# Swapping residues on a nanobody against an Hpt domain

The target was an Hpt (histidine phosphotransfer) domain-containing protein from Flavobacteriaceae. The site was a mostly helical surface with an adjoining loop.

Target sequence: MDEVPNLDYICKLSAGNVTIKNKLINILKEEFPQDVINYHRKINNNELIEASQNVHKIKHKIMILGLVEDYNLSIKHELSLKENNIFFKEDFEIILKKISDYIIKIQE

Starting nanobody: EVQLVESGGGLVQPGGSLRLSCTTSTSLFNINFMGWYRQAPGKQRELVASITRSGRKLYADSMKGRFTISRDNARNTVFLEMNNLTTEDTAVYYCNALLQLGPFDSEEYWGQGTQVTVSS

Backbone model:
Amino acid sequence: MDEVPNLDYICKLSAGNVTIKNKLINILKEEFPQDVINYHRKINNNELIEASQNVHKIKHKIMILGLVEDYNLSIKHELSLKENNIFFKEDFEIILKKISDYIIKIQE
Amino acid sequence: EVQLVESGGGLVQPGGSLRLSCTTSTSLFNINFMGWYRQAPGKQRELVASITRSGRKLYADSMKGRFTISRDNARNTVFLEMNNLTTEDTAVYYCNALLQLGPFDSEEYWGQGTQVTVSS
């Protein structure tokens, strides 16, 4: 279990353009904290179907950070939430913390 | 099409053990997430255990210490070893897989289920 967030995919998308790379990183830094707040609000209110929509949005950021296994777990979490089940809630929180810790440390 | 075939279910006395197998029609290296769920009559389906391609294992809290998930890549098989069974473990057990279609493209498959009955 040593999958770590990285910028390889963002670097590929930016094609070596530092300005585009930094723009993508800034969008991530701005959007991800709000995405997590929205998700937690739905979970805390037991609005699991709506929380699955938040997971759907968050998984795209997991993908961009190159987290393949975490992306697949987020798919399972999204599907479980649609069935009103929170089987993967605790594991998803670990993913969210890992990303939150990572984006704070990214040097531009 | 990928097929998941469960086996190893049956009737067992309380305190007994069973080993469930789920054999896939594709290499386990093509499966990112594989797991066991169960559903007792009148209850929601619940996760029992899961294992990722890298070998990370997840267990439902109520199964901790009694159930073990493992994989045999050479046989394309995932196992669930269930120990110290009680009547509350009586359910249909389903194999579930998230097949990798691309780096970030996956499709979910379910087996047909195998009955486990714990009864004196």

No experimental data stand behind these structures or outcomes; all are predictions. Numbering runs sequentially along each chain, without an antibody scheme.

Initially, the nanobody's CDR3 lay against target M63, V68, Y71, N72 and I75, while CDR2 reached E69, D70, F88 and D91. Target K76 had three polar partners: binder Y37, N96 and E108. Each variant was built on and compared with the best design so far, the incumbent.

## Variant 1

If I had to sum up the prediction for R56G + K57G + L98S in a word, it'd be worse, and by a lot. No reliable pose emerged. Binder R56 had formed a salt bridge with target D70, and L98 had rested on N72, I75 and K76; K57 had no steady partner. Stripping both charge and hydrophobic bulk probably cost too much.

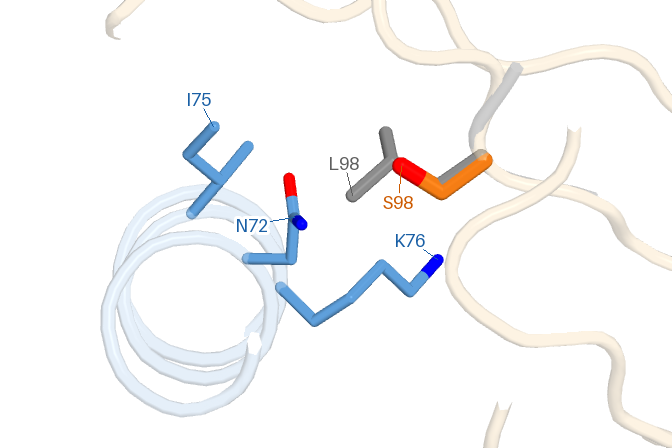
L98S overlaid on the earlier pose near target N72, I75 and K76, with the old side chain gray, the new orange and target residues blue. Each close-up shows one of several predicted models, with close polar atoms joined by dashes; a bond that most other predictions lack is treated as absent in the text.

## Variant 2

One would expect F33N + R53D + G55I to bind far more weakly than the incumbent. Its placement was uncertain. Binder F33 had covered target L73, K76 and F88, a greasy surface poorly suited to asparagine. R53 had grazed E69, which aspartate might repel, while G55 had no lasting contact.

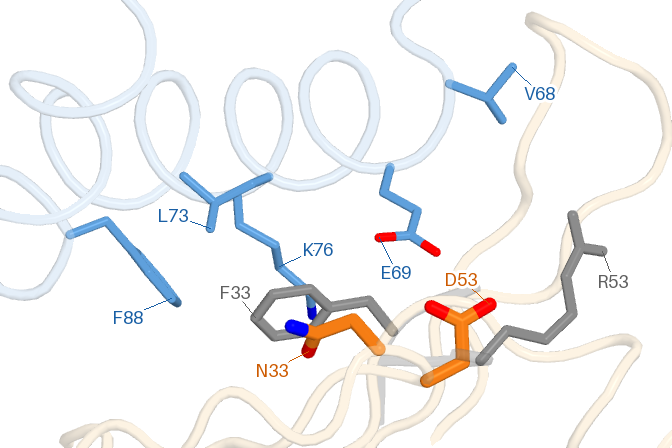
F33N and R53D with target E69, L73, K76 and F88.

## Variant 3

The binder bearing N32H + F33K + S54R was predicted to engage much less tightly, with no convincing pose. Binder N32 had touched target N72, and S54 had hydrogen-bonded to E69. Lysine at 33 may also have put an unwelcome charge beside target K76.

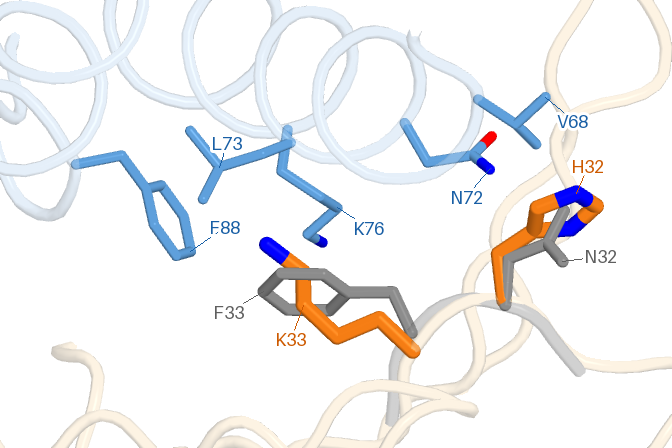
F33K and N32H overlaid on the earlier pose near target N72, L73, K76 and F88.

## Variant 4

The model suggested that G102R left affinity about where it was. Neither glycine nor arginine at this CDR3 position held a target contact, and the starting design remained the incumbent.

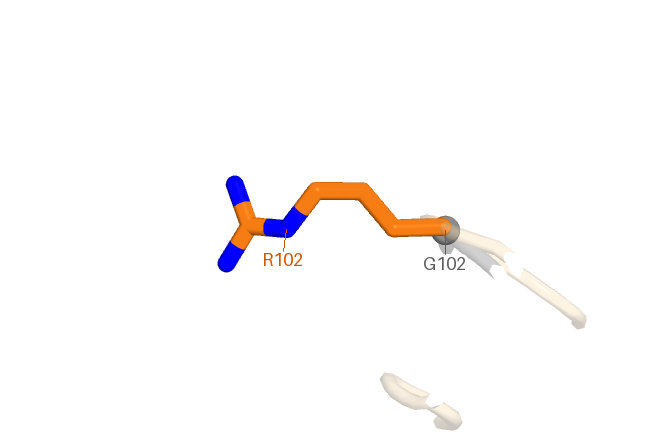
G102R, with no target residue near enough to draw.

## Variant 5

My short verdict on F33Y + L58F + N96E would be much worse, as modelled. Binder F33 and L58 had both leaned on target F88, and larger replacements may have crowded it. Glutamate at 96 might have kept asparagine's bond to K76, but there was no trustworthy pose to check.

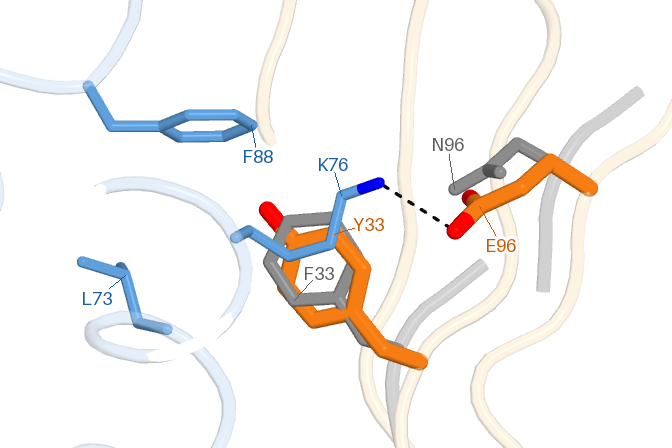
F33Y and N96E with target L73, K76 and F88.

## Variant 6

One would expect R56Q to bind far more weakly than the incumbent. This single CDR2 swap removed the charge that had paired with target D70, and the model could no longer place the binder confidently. I inferred that polarity alone was insufficient here.

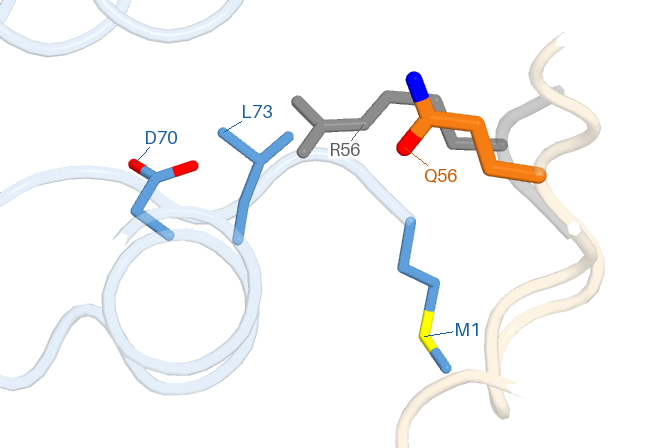
R56Q with target M1, D70 and L73.

## Variant 7

The binder bearing F33I + L58M + D105E was predicted to engage more tightly, and became the incumbent. Binder I33 kept target L73 and K76, trading F88 for N72. M58 kept F88 and D91 and added L73 and F87, while S50 also settled against F88. Position 105 had no steady contact either way. Flexible methionine plausibly filled this hydrophobic patch better, though no swap was isolated.

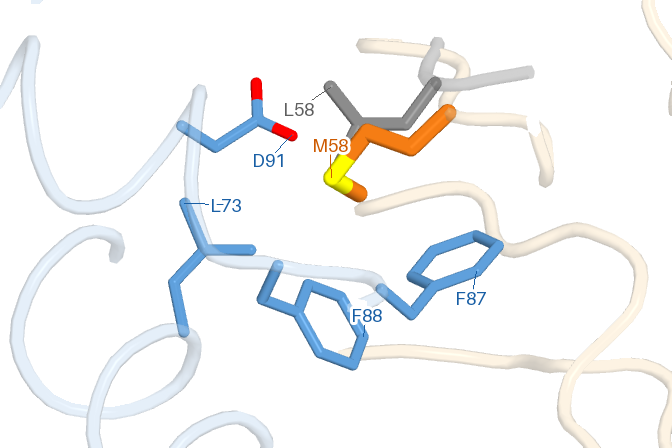
L58M with target L73, F87, F88 and D91.

## Variant 8

The model suggested that S50Q + T52R + S54D left affinity far lower, and it found no dependable pose. Binder S50 had sat against target F88, while T52 and S54 had hydrogen-bonded to E69. Longer side chains may not have fitted, and aspartate would have faced a like charge.

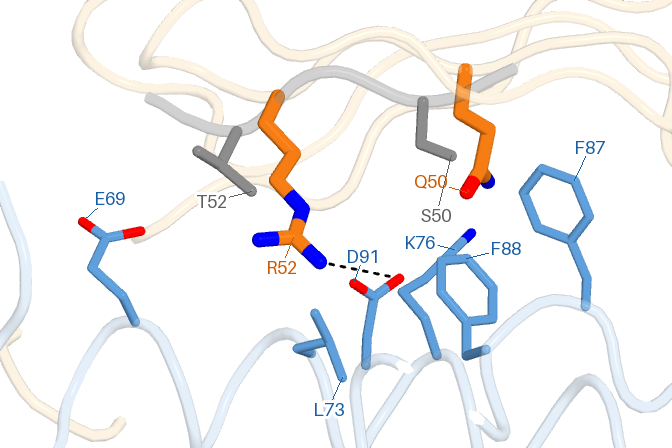
T52R and S50Q with target E69, L73, F87 and F88.

## Variant 9

In a word, the prediction for I33V + S54Y + F104L was worse. Binder V33 no longer reached target L73, and Y54 touched E69 without serine's hydrogen bond. L104 kept only M63, losing V68 and Y71. All three swaps gave something up, so the blame could have been shared.

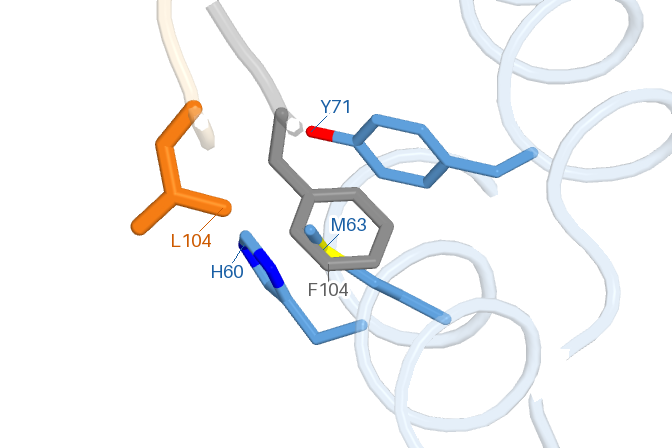
F104L near target H60, M63 and Y71, with the old binder overlaid on the new pose.

## Variant 10

One would expect T52H + Y59V + F104Y to bind much more weakly. No credible pose was found. Binder T52 lost the hydroxyl suited to target E69, and position 104 gained one beside nonpolar M63 and V68. Either could have hurt; Y59 had only brushed F87.

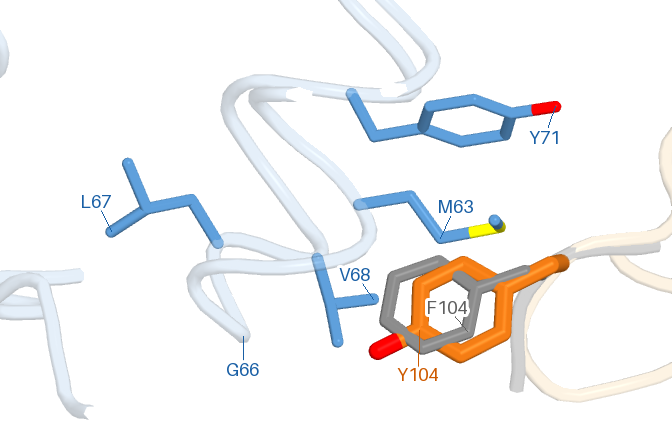
F104Y with target M63, V68 and Y71.

## Variant 11

The binder bearing P103R was predicted to engage more tightly, and took over as incumbent. Proline had hardly reached target V68. Arginine lay against Y9 and M63 and hydrogen-bonded to the M63 backbone, so its length and donor groups probably both helped. Binder F104 exchanged its packing on V68 and Y71 for Y9, while Q100 picked up Y71 and T52 gained L73.

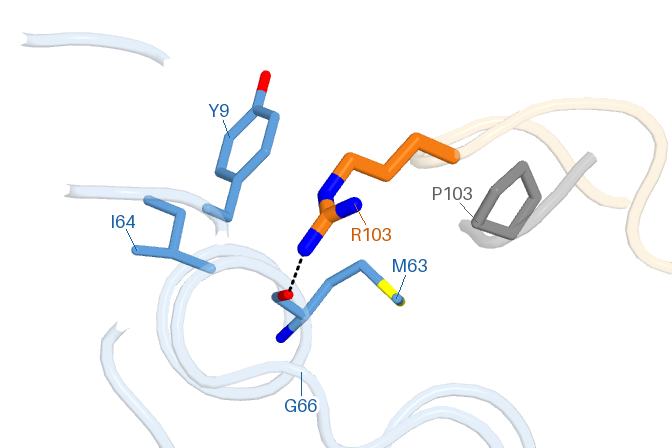
P103R near target Y9, M63 and I64, with the old binder overlaid on the new pose.

## Variant 12

The model suggested that F29S + R53K + G102R raised affinity, and all three were carried forward. The contacts did not explain it. Binder positions 29 and 102 had no steady partners, 53 still only skimmed target E69, and S54 lost a backbone hydrogen bond to E69. G102R alone had been neutral in an earlier background.

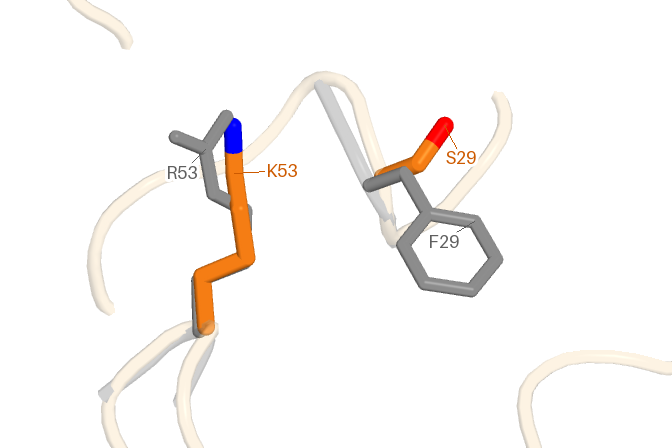
R53K and F29S, with no target residue near enough to draw.

## Variant 13

I'd sum up the prediction for S50T + T52Y + Q100R as far worse. Binder T50 nearly lost touch with target F88. Y52 gave up E69, lying on L73 and bonding to D91 instead, and R100 dropped glutamine's contacts with Y71 and N72. I33 and M58 also lost L73, suggesting that tyrosine had displaced useful packing.

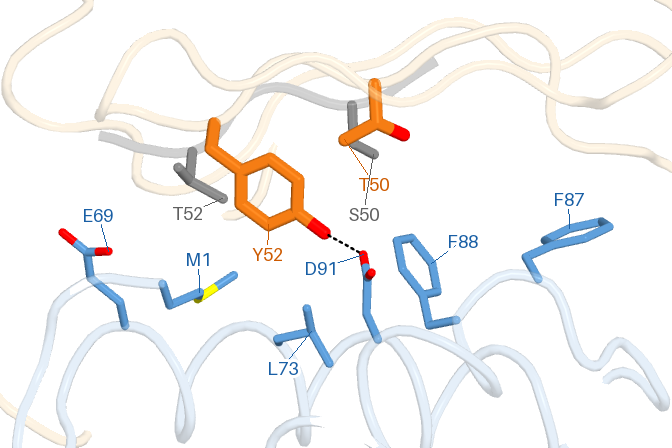
T52Y and S50T with target E69, L73, F88 and D91.

## Variant 14

One would expect I33Q + S50V + L98Q to bind far more weakly than the incumbent. Both binder glutamines hydrogen-bonded to the backbone of target N72, and V50 added F87 to F88. However, position 33 lost L73, and 98 lost I75 and K76. The new bonds apparently could not replace hydrophobic packing.

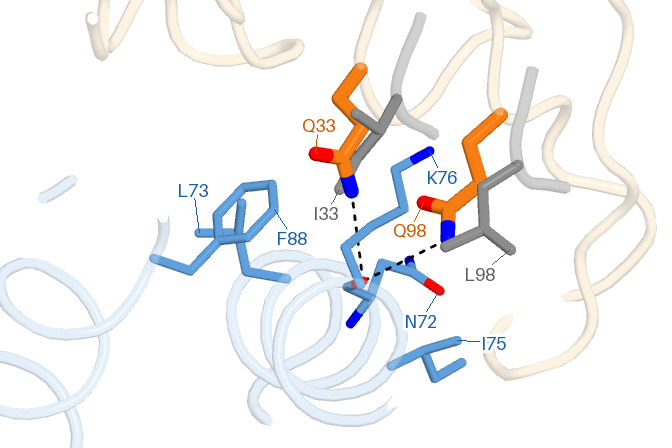
I33Q and L98Q with target N72, L73, I75 and K76.

## Variant 15

The binder bearing R103A + E105L + E108V was predicted to engage much less tightly, and its pose was unresolved. Alanine lacked binder R103's reach toward target Y9 and M63, and valine could not reproduce E108's salt bridge to K76. E105 had by then bonded to Y71 through backbone, so its side chain's role was less clear.

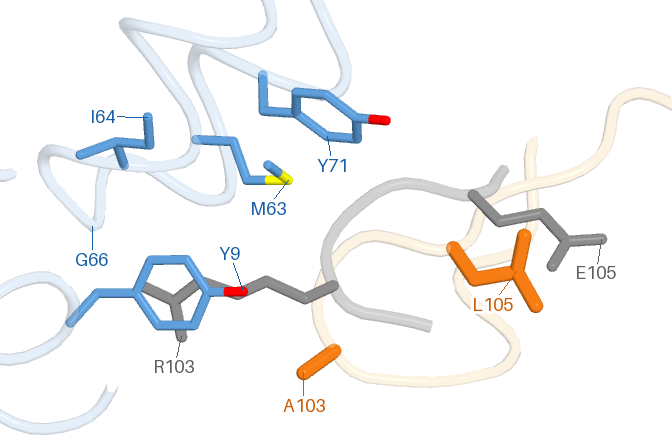
R103A and E105L with target Y9, M63 and Y71.

## Variant 16

The model suggested that S50T + Y59G + F104V left affinity far lower. Binder F104 had come to sit against target Y9, H60, M63 and I64; valine kept just M63 and a backbone bond to Y71, presumably being too small. T50 retained F88, while G59 lost a faint F87 contact. The pose shifted, breaking binder R56's salt bridge, by then with target D91.

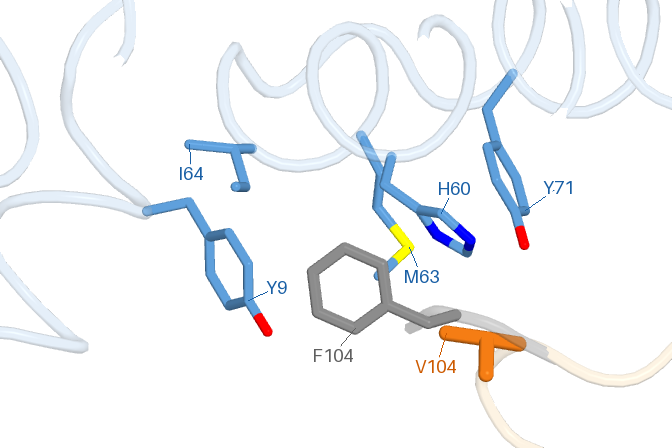
F104V with target Y9, H60, M63, I64 and Y71.

## Variant 17

For R56L + R103Y + E105Y, the prediction in brief was much worse, without a believable pose. The binder lost the arginine paired with target D91 and the one bonded to the M63 backbone, and put a ring at 105 near Y71. Losing the arginines seemed the likelier cause.

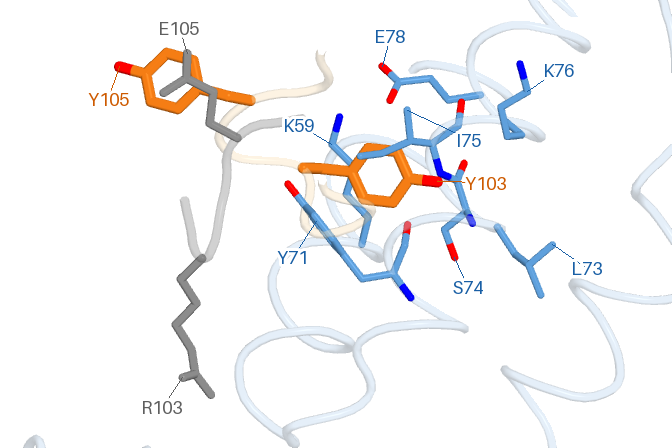
R103Y and E105Y overlaid on the earlier pose near target Y71, L73 and I75.

## The best design and what the target wanted

Variant 12 was the best overall, carrying F29S + F33I + R53K + L58M + G102R + P103R + D105E. It was predicted to bind far better than the start, with a confidently modelled interface.

Final nanobody: EVQLVESGGGLVQPGGSLRLSCTTSTSLSNINIMGWYRQAPGKQRELVASITKSGRKMYADSMKGRFTISRDNARNTVFLEMNNLTTEDTAVYYCNALLQLRRFESEEYWGQGTQVTVSS

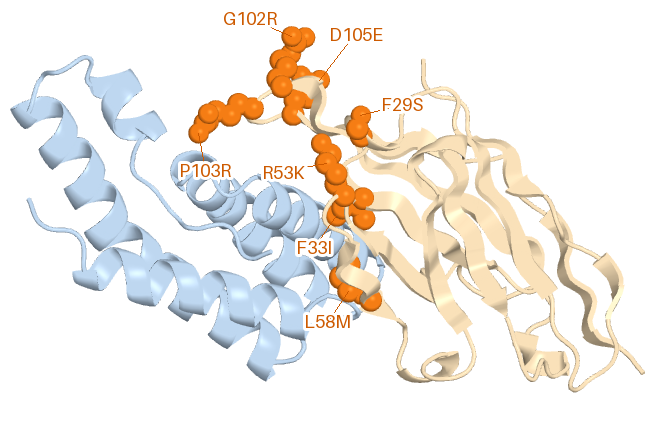
The final complex, with the target pale blue, the binder pale orange and side chains that differ from the start as orange spheres.

The predictions favored a hydrophobic center, with binder I33, L47, M58 and L98 covering target L73, I75, F87 and F88. In CDR3, they favored arginine at 103 against target Y9 and M63, and phenylalanine at 104 against Y9, H60, M63 and I64.

Target charges were best met by matching partners: binder R56 for D91, small hydroxyls at 52 and 54 for E69, and Y37, N96 and E108 for K76. Binder R45 also paired with target E83, and Q100 and S106 hydrogen-bonded to N72.

Only R56 and R103 had their value supported by single swaps; the other preferences were inferred from combinations or contacts. With that caveat, the predictions argued against removing either arginine, putting polar residues at 33 or 98, enlarging 50, 52 or 54, and shrinking F104.